Side-chain swaps in a minibinder against a VVA0879 family protein

How does a small helical protein cover a surface on which oily and charged groups lie side by side? This site on a VVA0879 family protein from Bacillaceae mixes prolines, leucines and aromatic rings with amides, acids and bases. Burying nonpolar surface generally helps two proteins associate, but a polar group that loses its water needs a new partner in return.

The target sequence is: MEKFTIVEWESKGVLLFGKEKRNWNFQCPNCFQVQSVEDILKDGFPPNLAYTYCRNCNYRAEKGTFGKGKLISLDPAQEVEIFDFA

The starting binder, 73 residues long, is: MEKELKQAIKEQIEIYEEGYKEAPNDEIYFEIVMKKLKKLGKKYRKEFLELLPTRVELEAIAVWQKFIEKLRN

Computed backbone of the complex, before any changes:
């Protein structure tokens, strides 16, 4: 399972999609559909659901981890599993 | 602005907690939580858009994941 610091995660997002986080894409680890932060915002939800909740199959990262997401190391040493970049 | 985002995230976690405590099963939990999250996203839409700070959000989600992990044991 791939690990990033929060700084590395943000840098990769900017590299892949640019500074506008609404354009950032994430992939559901269950059904593999791709969704953007903008998609989630258009649905009326908090934008952090773009990397924690699948619009297609209702898979939810907060419900439990299956080791298919991206692990982010937080300071001081908490980890969170979220959807991978797409 | 950061105060409002922190409040929005606090309310988001409270929605998860309330849904977990109130719902008798996963399907009802999901229904309750998603309905309330939609209202939350509308309530704090400007704050979420302007202050997309990933750290505050990731920290709150990490806390919730840990809480859920404990309850599954």
């Amino acid at each position: 399972m791939e690990k990033f610091t929060i700084v590395e995660w943000e840098s990769k997002g900017v590299l892949l999609f640019g500074k506008e986080k609404r354009n950032w894409n994430f992939q559901c680890p269950n059904c593999f559909q791709v969704q953007s932060v903008e998609d989630i915002l258009k649905d009326g939800f908090p934008p952090n659901l773009a990397y924690t909740y699948c619009r297609n199959c209702n898979y939810r990262a907060e419900k439990g981890t299956f080791g298919k997401g991206k692990l982010i190391s937080l300071d001081p040493a908490q980890e969170v599993e979220i959807f991978d970049f797409a | 602005m950061e105060k409002e985002l922190k409040q929005a995230i606090k309310e988001q976690i409270e929605i998860y907690e309330e849904g977990y405590k109130e719902a008798p099963n996963d399907e009802i939990y999901f229904e309750i939580v998603m309905k309330k999250l939609k209202k939350l996203g509308k309530k704090y839409r400007k704050e979420f858009l302007e202050l997309l700070p990933t750290r505050v959000e990731l920290e709150a989600i990490a806390v919730w994941q840990k809480f859920i992990e404990k309850l599954r044991n």

Every complex described here is a computer model, and every outcome is a prediction drawn from such models rather than a measurement. Each step alters the best design so far, called the incumbent, and is compared with it.

Step 1 is L37Y+R55W. Binder L37, in helix 2, rests against target F45, P46 and L49, while R55, in helix 3, touches target I6 and hydrogen bonds to the backbone of target D75. Computed binding goes down sharply, and the starting design stays. The variant cannot be placed on the target with confidence, so its contacts are unknown. Either larger ring might crowd the interface, but the two effects cannot be separated.

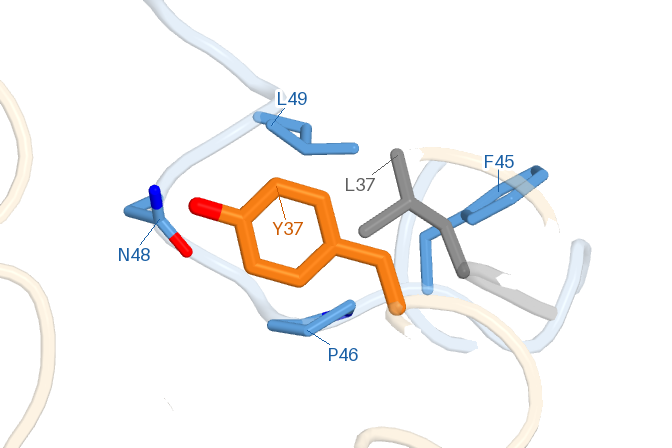
L37Y is shown near target F45, P46, N48 and L49, with the old side chain gray, the new one orange and target residues blue. In every panel, a dashed line is a polar contact in that particular model; the text goes by what most predictions agree on, which may be fewer bonds.

Step 2, R45F, replaces a helix 2 arginine that hydrogen bonds to the backbone of target L41. Predicted affinity increases, and the variant becomes the incumbent. The phenylalanine only grazes L41, but binder M34, L51 and T54 gain contacts with target L49, P47 and I6, respectively. Some others disappear, including the salt bridge from binder D26 to target K63. The benefit may come more from how the binder settles than from the ring's own contact.

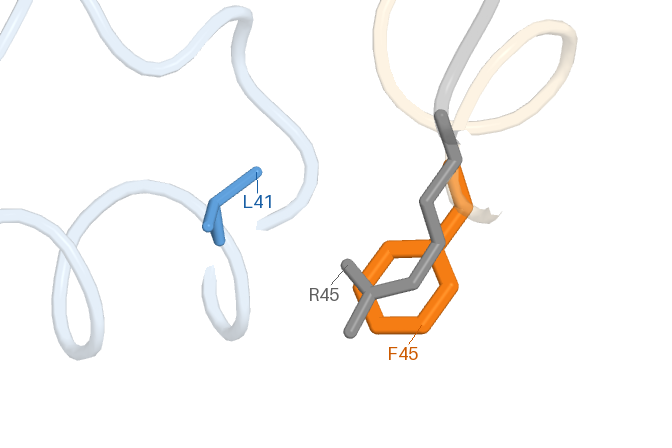
R45F is shown beside target L41.

Step 3 is W64E, at a helix 3 tryptophan lying against target T52 and R60. Computed binding is essentially unchanged, and the swap is not kept. The glutamate finds no lasting partner, and binder F30 loses target Y53, while binder R72 moves away from the like charge of target R60. Lost packing and relieved repulsion may roughly cancel.

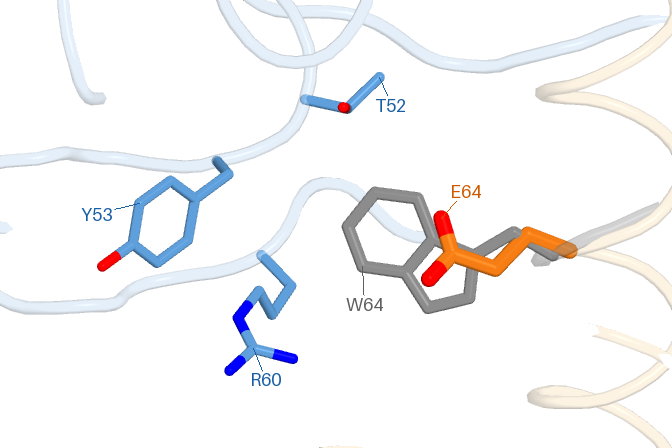
W64E is shown with target T52, Y53 and R60.

Step 4, M34F, changes a helix 2 methionine nestled among target F45, L49 and Y53. The variant scores below the incumbent and is set aside. The ring keeps target F45 and Y53 but loses target L49, and contacts gained elsewhere do not compensate. A flexible methionine probably follows this uneven patch better than a flat, rigid ring.

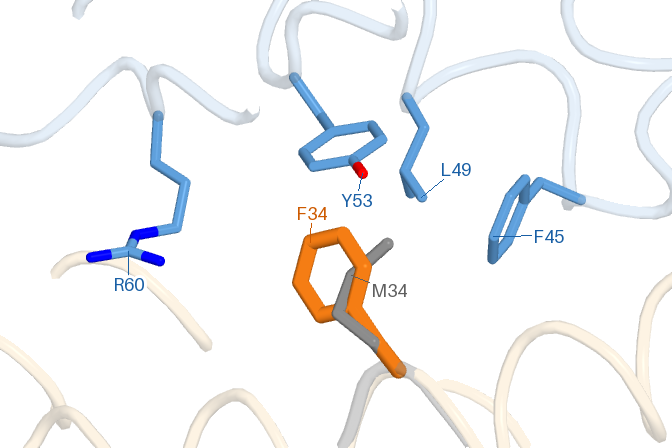
M34F is shown with target F45, L49, Y53 and R60.

Step 5 is E59W, in helix 3, where the glutamate just brushes target L74. Predicted affinity decreases steeply, so E59 stays. The tryptophan lies against target L74, P76 and Q78, yet binder L51 loses target K21 and P47, and binder E57 loses its backbone hydrogen bond to target N48. Making room for the ring seems to disturb interactions worth more than those it adds.

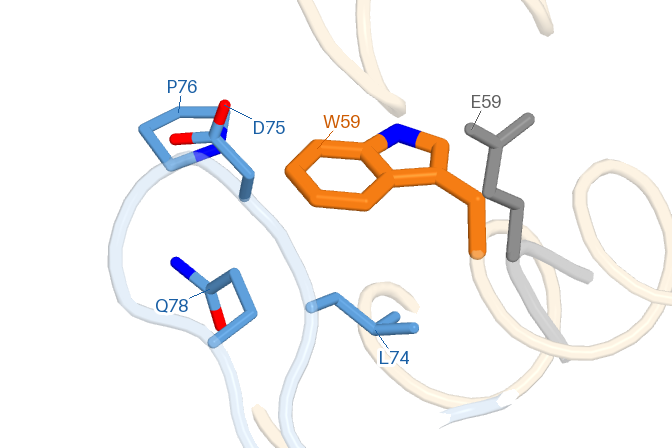
E59W is shown with target L74, D75, P76 and Q78.

Step 6, I61L, alters a helix 3 isoleucine surrounded by target N48, Y51, T52 and V80. The swap is computed to be unfavorable and is dropped. Leucine retains only V80 of that group and picks up target E62. Binder Y16, D26 and Y29 gain contacts around target E62 and K63, while binder L51 and T54 lose theirs with target K21, P47 and I6. Leucine and isoleucine are the same size, so the position of the branch probably determines the fit.

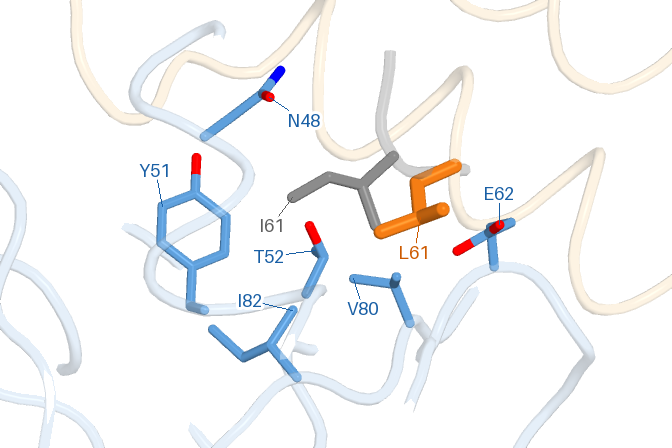
I61L is shown among target N48, Y51, T52, E62, V80 and I82.

Step 7 is L52P, in the loop between helices 2 and 3, where the leucine makes only glancing contact with target K21. Computed binding goes up, and the swap is carried forward. The proline sits against target P47, while binder L37 regains target F45 and binder I61 reaches target I82. Because proline restricts the backbone, it may hold this loop in a shape that suits the target.

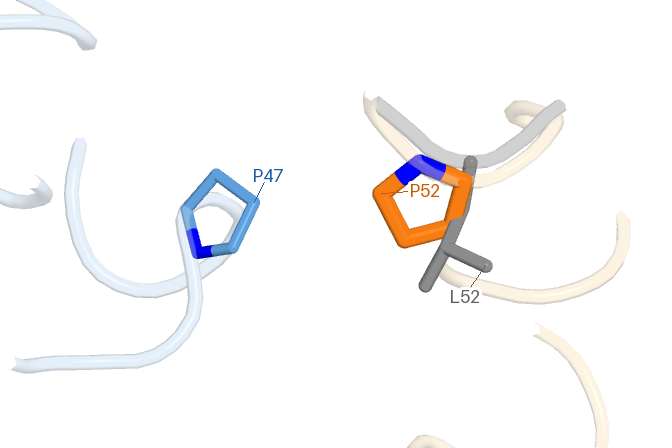
L52P is shown beside target P47.

Step 8, L58E, replaces a helix 3 leucine in contact with target I6 and L74. The variant scores far below the incumbent and is discarded. The binder shifts on the target, and the glutamate ends up against target Q78. Binder P53 gains a contact, but L37, K38 and L51 all give up partners. The likely cause is the cost of stripping water from a carboxylate on a nonpolar patch.

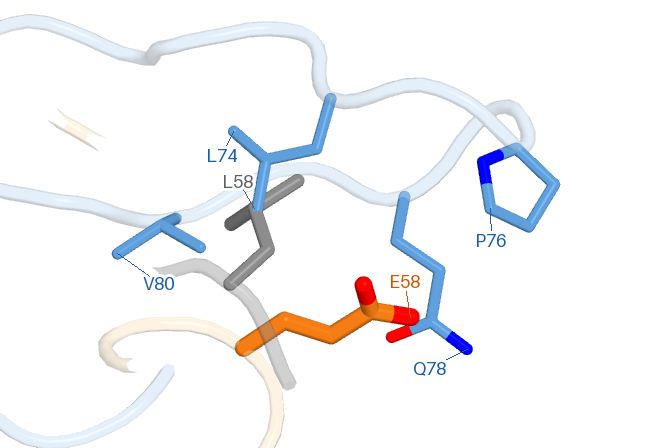
L58E is shown with target L74, P76, Q78 and V80, with the old binder superimposed on the new pose.

Step 9 applies W64E to an incumbent that now carries P52 and whose tryptophan touches only target R60. Predicted affinity increases, and the swap is kept. The glutamate forms a salt bridge with R60, binder R72 again leaves that arginine's vicinity, and binder R55 gains a hydrogen bond to the backbone of target L74. Compared with step 3, there is apparently less packing to lose and a charge pair to gain. The same swap can thus fare differently after a change elsewhere in the binder.

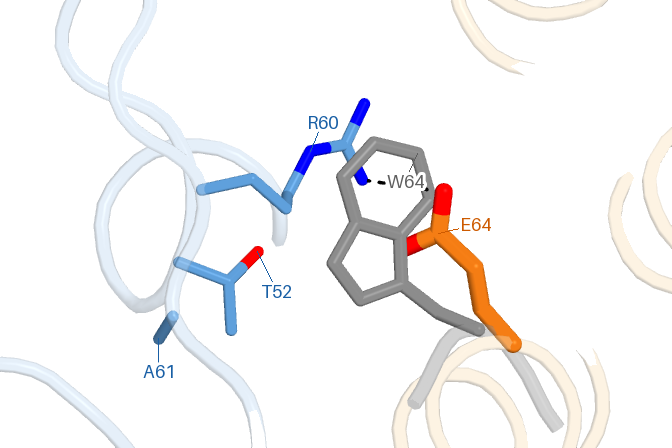
W64E is shown with target T52, R60 and A61.

Step 10 is F48W, at a helix 2 ring covering target P46 and P47. The variant scores about level with the incumbent, which stays. Tryptophan covers the same prolines, suggesting that either aromatic face serves. Binder Q12 loses target P46 and the E64 salt bridge disappears, a reason not to credit step 9 to that bridge alone.

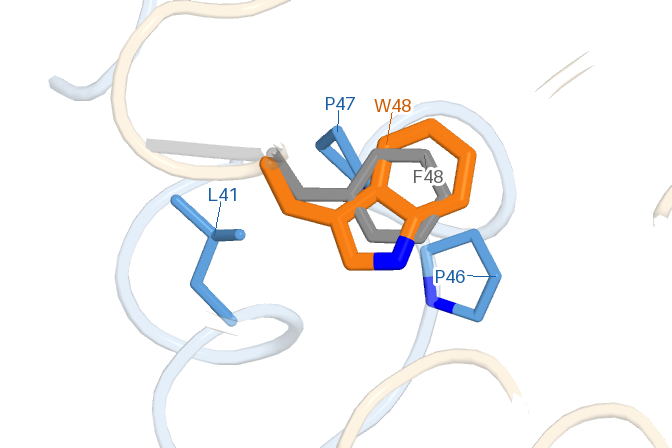
F48W is shown with target L41, P46 and P47.

Step 11, D26V, changes a helix 2 aspartate that has no persistent target partner in the incumbent. Computed binding goes down, and D26 is retained. Valine has no partner either, so direct contacts do not explain the result. Binder L40 and Y44 gain contacts while L37, K38 and F48 lose some, which hints at an indirect effect on how helix 2 sits.

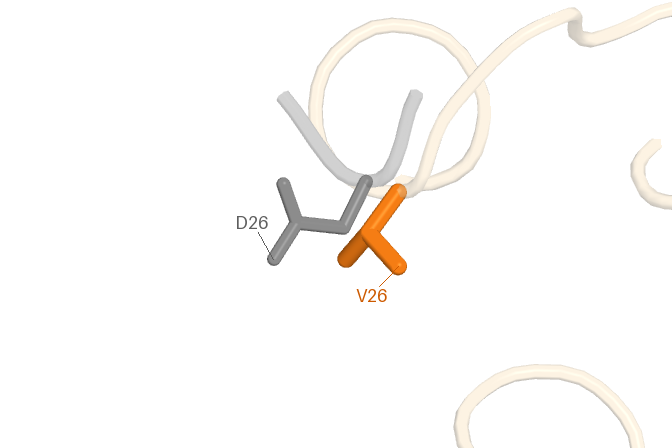
D26V is shown with no target residue near enough to draw.

Step 12 is A62E+Q65N, both in helix 3. Binder A62 touches target Q78, while Q65 lies against target V80 and hydrogen bonds to the backbones of target A61 and E81. The pair is computed to be favorable and enters the incumbent. The new glutamate still touches Q78, and the shorter asparagine has no stable contact. In helix 2, binder F45 and L49 gain target L41 and R22, respectively, while binder L37 loses target F45. These changes do not clearly explain the gain, and neither swap can be credited alone.

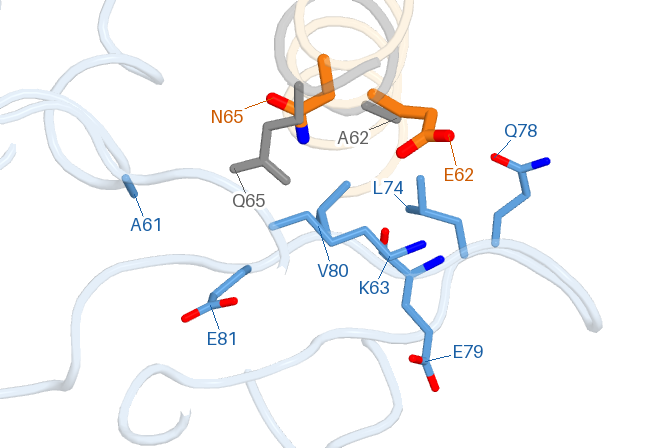
A62E+Q65N is shown with target A61, K63, L74, Q78, V80 and E81.

Step 13, L51P, replaces a loop leucine that touches target K21, R22, V37 and P47. Predicted affinity decreases greatly, and the leucine stays. No reliable arrangement of the complex emerges. Proline probably removes a well-connected side chain and may also bend the loop unsuitably. At neighboring binder position 52, by contrast, the leucine had little contact to lose.

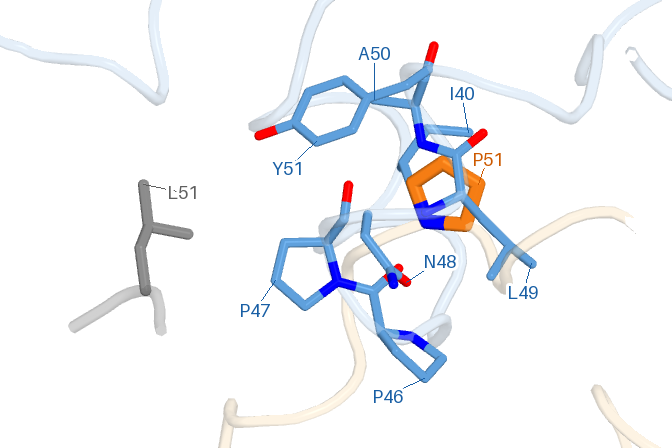
L51P is shown superimposed on the earlier design's pose, near target I40, P46, P47, N48 and Y51.

Step 14 is Q12Y, in helix 1, where the glutamine touches target P46 and hydrogen bonds to target N48. The swap is computed to be strongly unfavorable and is not adopted. Tyrosine preserves both interactions and adds packing against N48, but binder L51 loses target K21, R22 and V37. As in step 5, a larger residue appears to fit locally at the expense of the loop's hold.

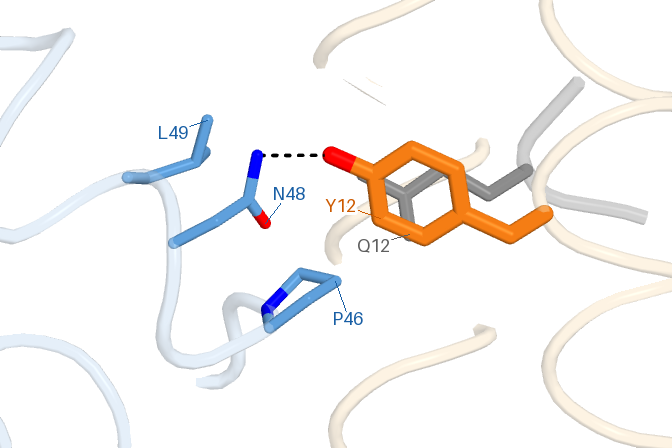
Q12Y is shown with target P46, N48 and L49.

Step 15, F45H, changes the binder phenylalanine that now leans on target L41. Predicted affinity holds about steady, and the incumbent stands. Histidine makes only faint contact with L41, which supports the inference that close packing by this side chain is not the main benefit of step 2.

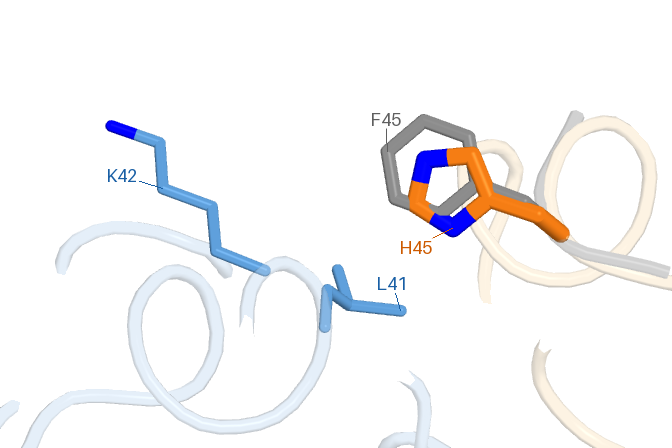
F45H is shown with target L41 and K42.

Step 16 is L49K, at a helix 2 leucine resting against target R22. Computed binding hardly moves, and the swap is left out. The lysine puts a positive charge near R22, and binder L51 loses target V37. Both look costly, so the contacts do not account for the tolerance, though a flexible lysine may keep its charge in water.

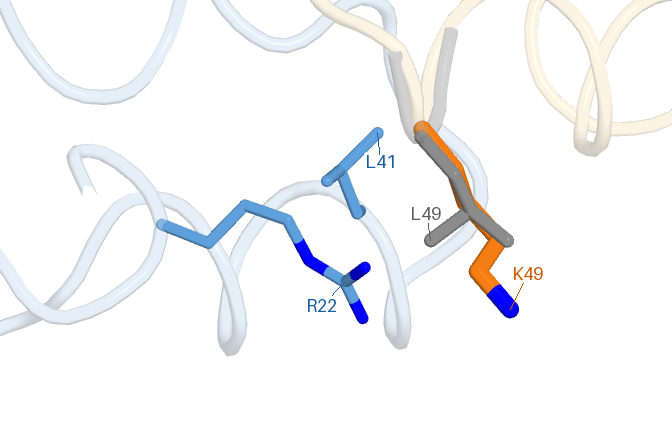
L49K is shown with target R22 and L41.

The best design overall is the incumbent from step 12, carrying R45F+L52P+A62E+W64E+Q65N. Its predicted binding is far above that of the start, and its interface is modeled with confidence.

Its sequence is: MEKELKQAIKEQIEIYEEGYKEAPNDEIYFEIVMKKLKKLGKKYFKEFLELPPTRVELEAIEVENKFIEKLRN

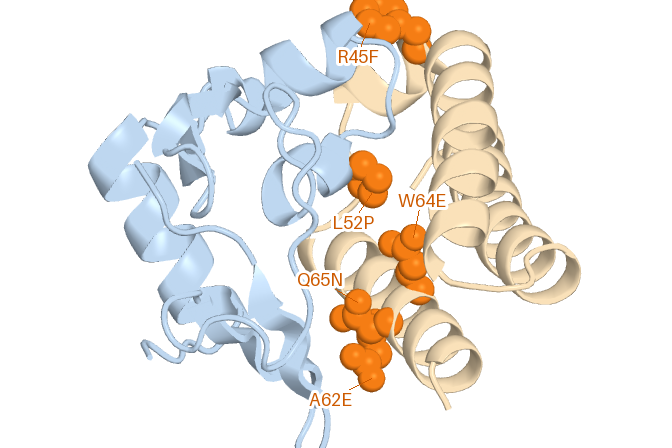
The whole final complex is shown with the target pale blue, the binder pale orange and the side chains that differ from the start as orange spheres.

For this target, the predictions favor a binder with closely fitted nonpolar side chains along helix 2, the loop and helix 3. Binder position 58 suits a leucine against target I6, I72, L74 and V80, and position 51 a leucine spanning target K21, R22, V37 and P47. Isoleucine is preferred to leucine at binder position 61, and methionine to phenylalanine at 34, while either phenylalanine or tryptophan at 48 covers the target's paired prolines. Polar contacts accompany this packing: binder Q12 bonds to target N48, and binder T54 and E57, neither varied here, together engage target E10, K21, N48 and Y51.

Around those binder positions, the predictions favor proline at 52, glutamate at 64 once that proline is present, phenylalanine or histidine at 45, and E62 with N65 as a pair. P52, E64 and N65 show no steady target contact in the final model, so any contribution they make may be indirect. Binder position 49 tolerates lysine. The models argue against a negative charge at 58, proline at 51, valine at 26, the combination L37Y+R55W, and large rings at 12 or 59, where added local contact comes with a loosened hold by binder L51.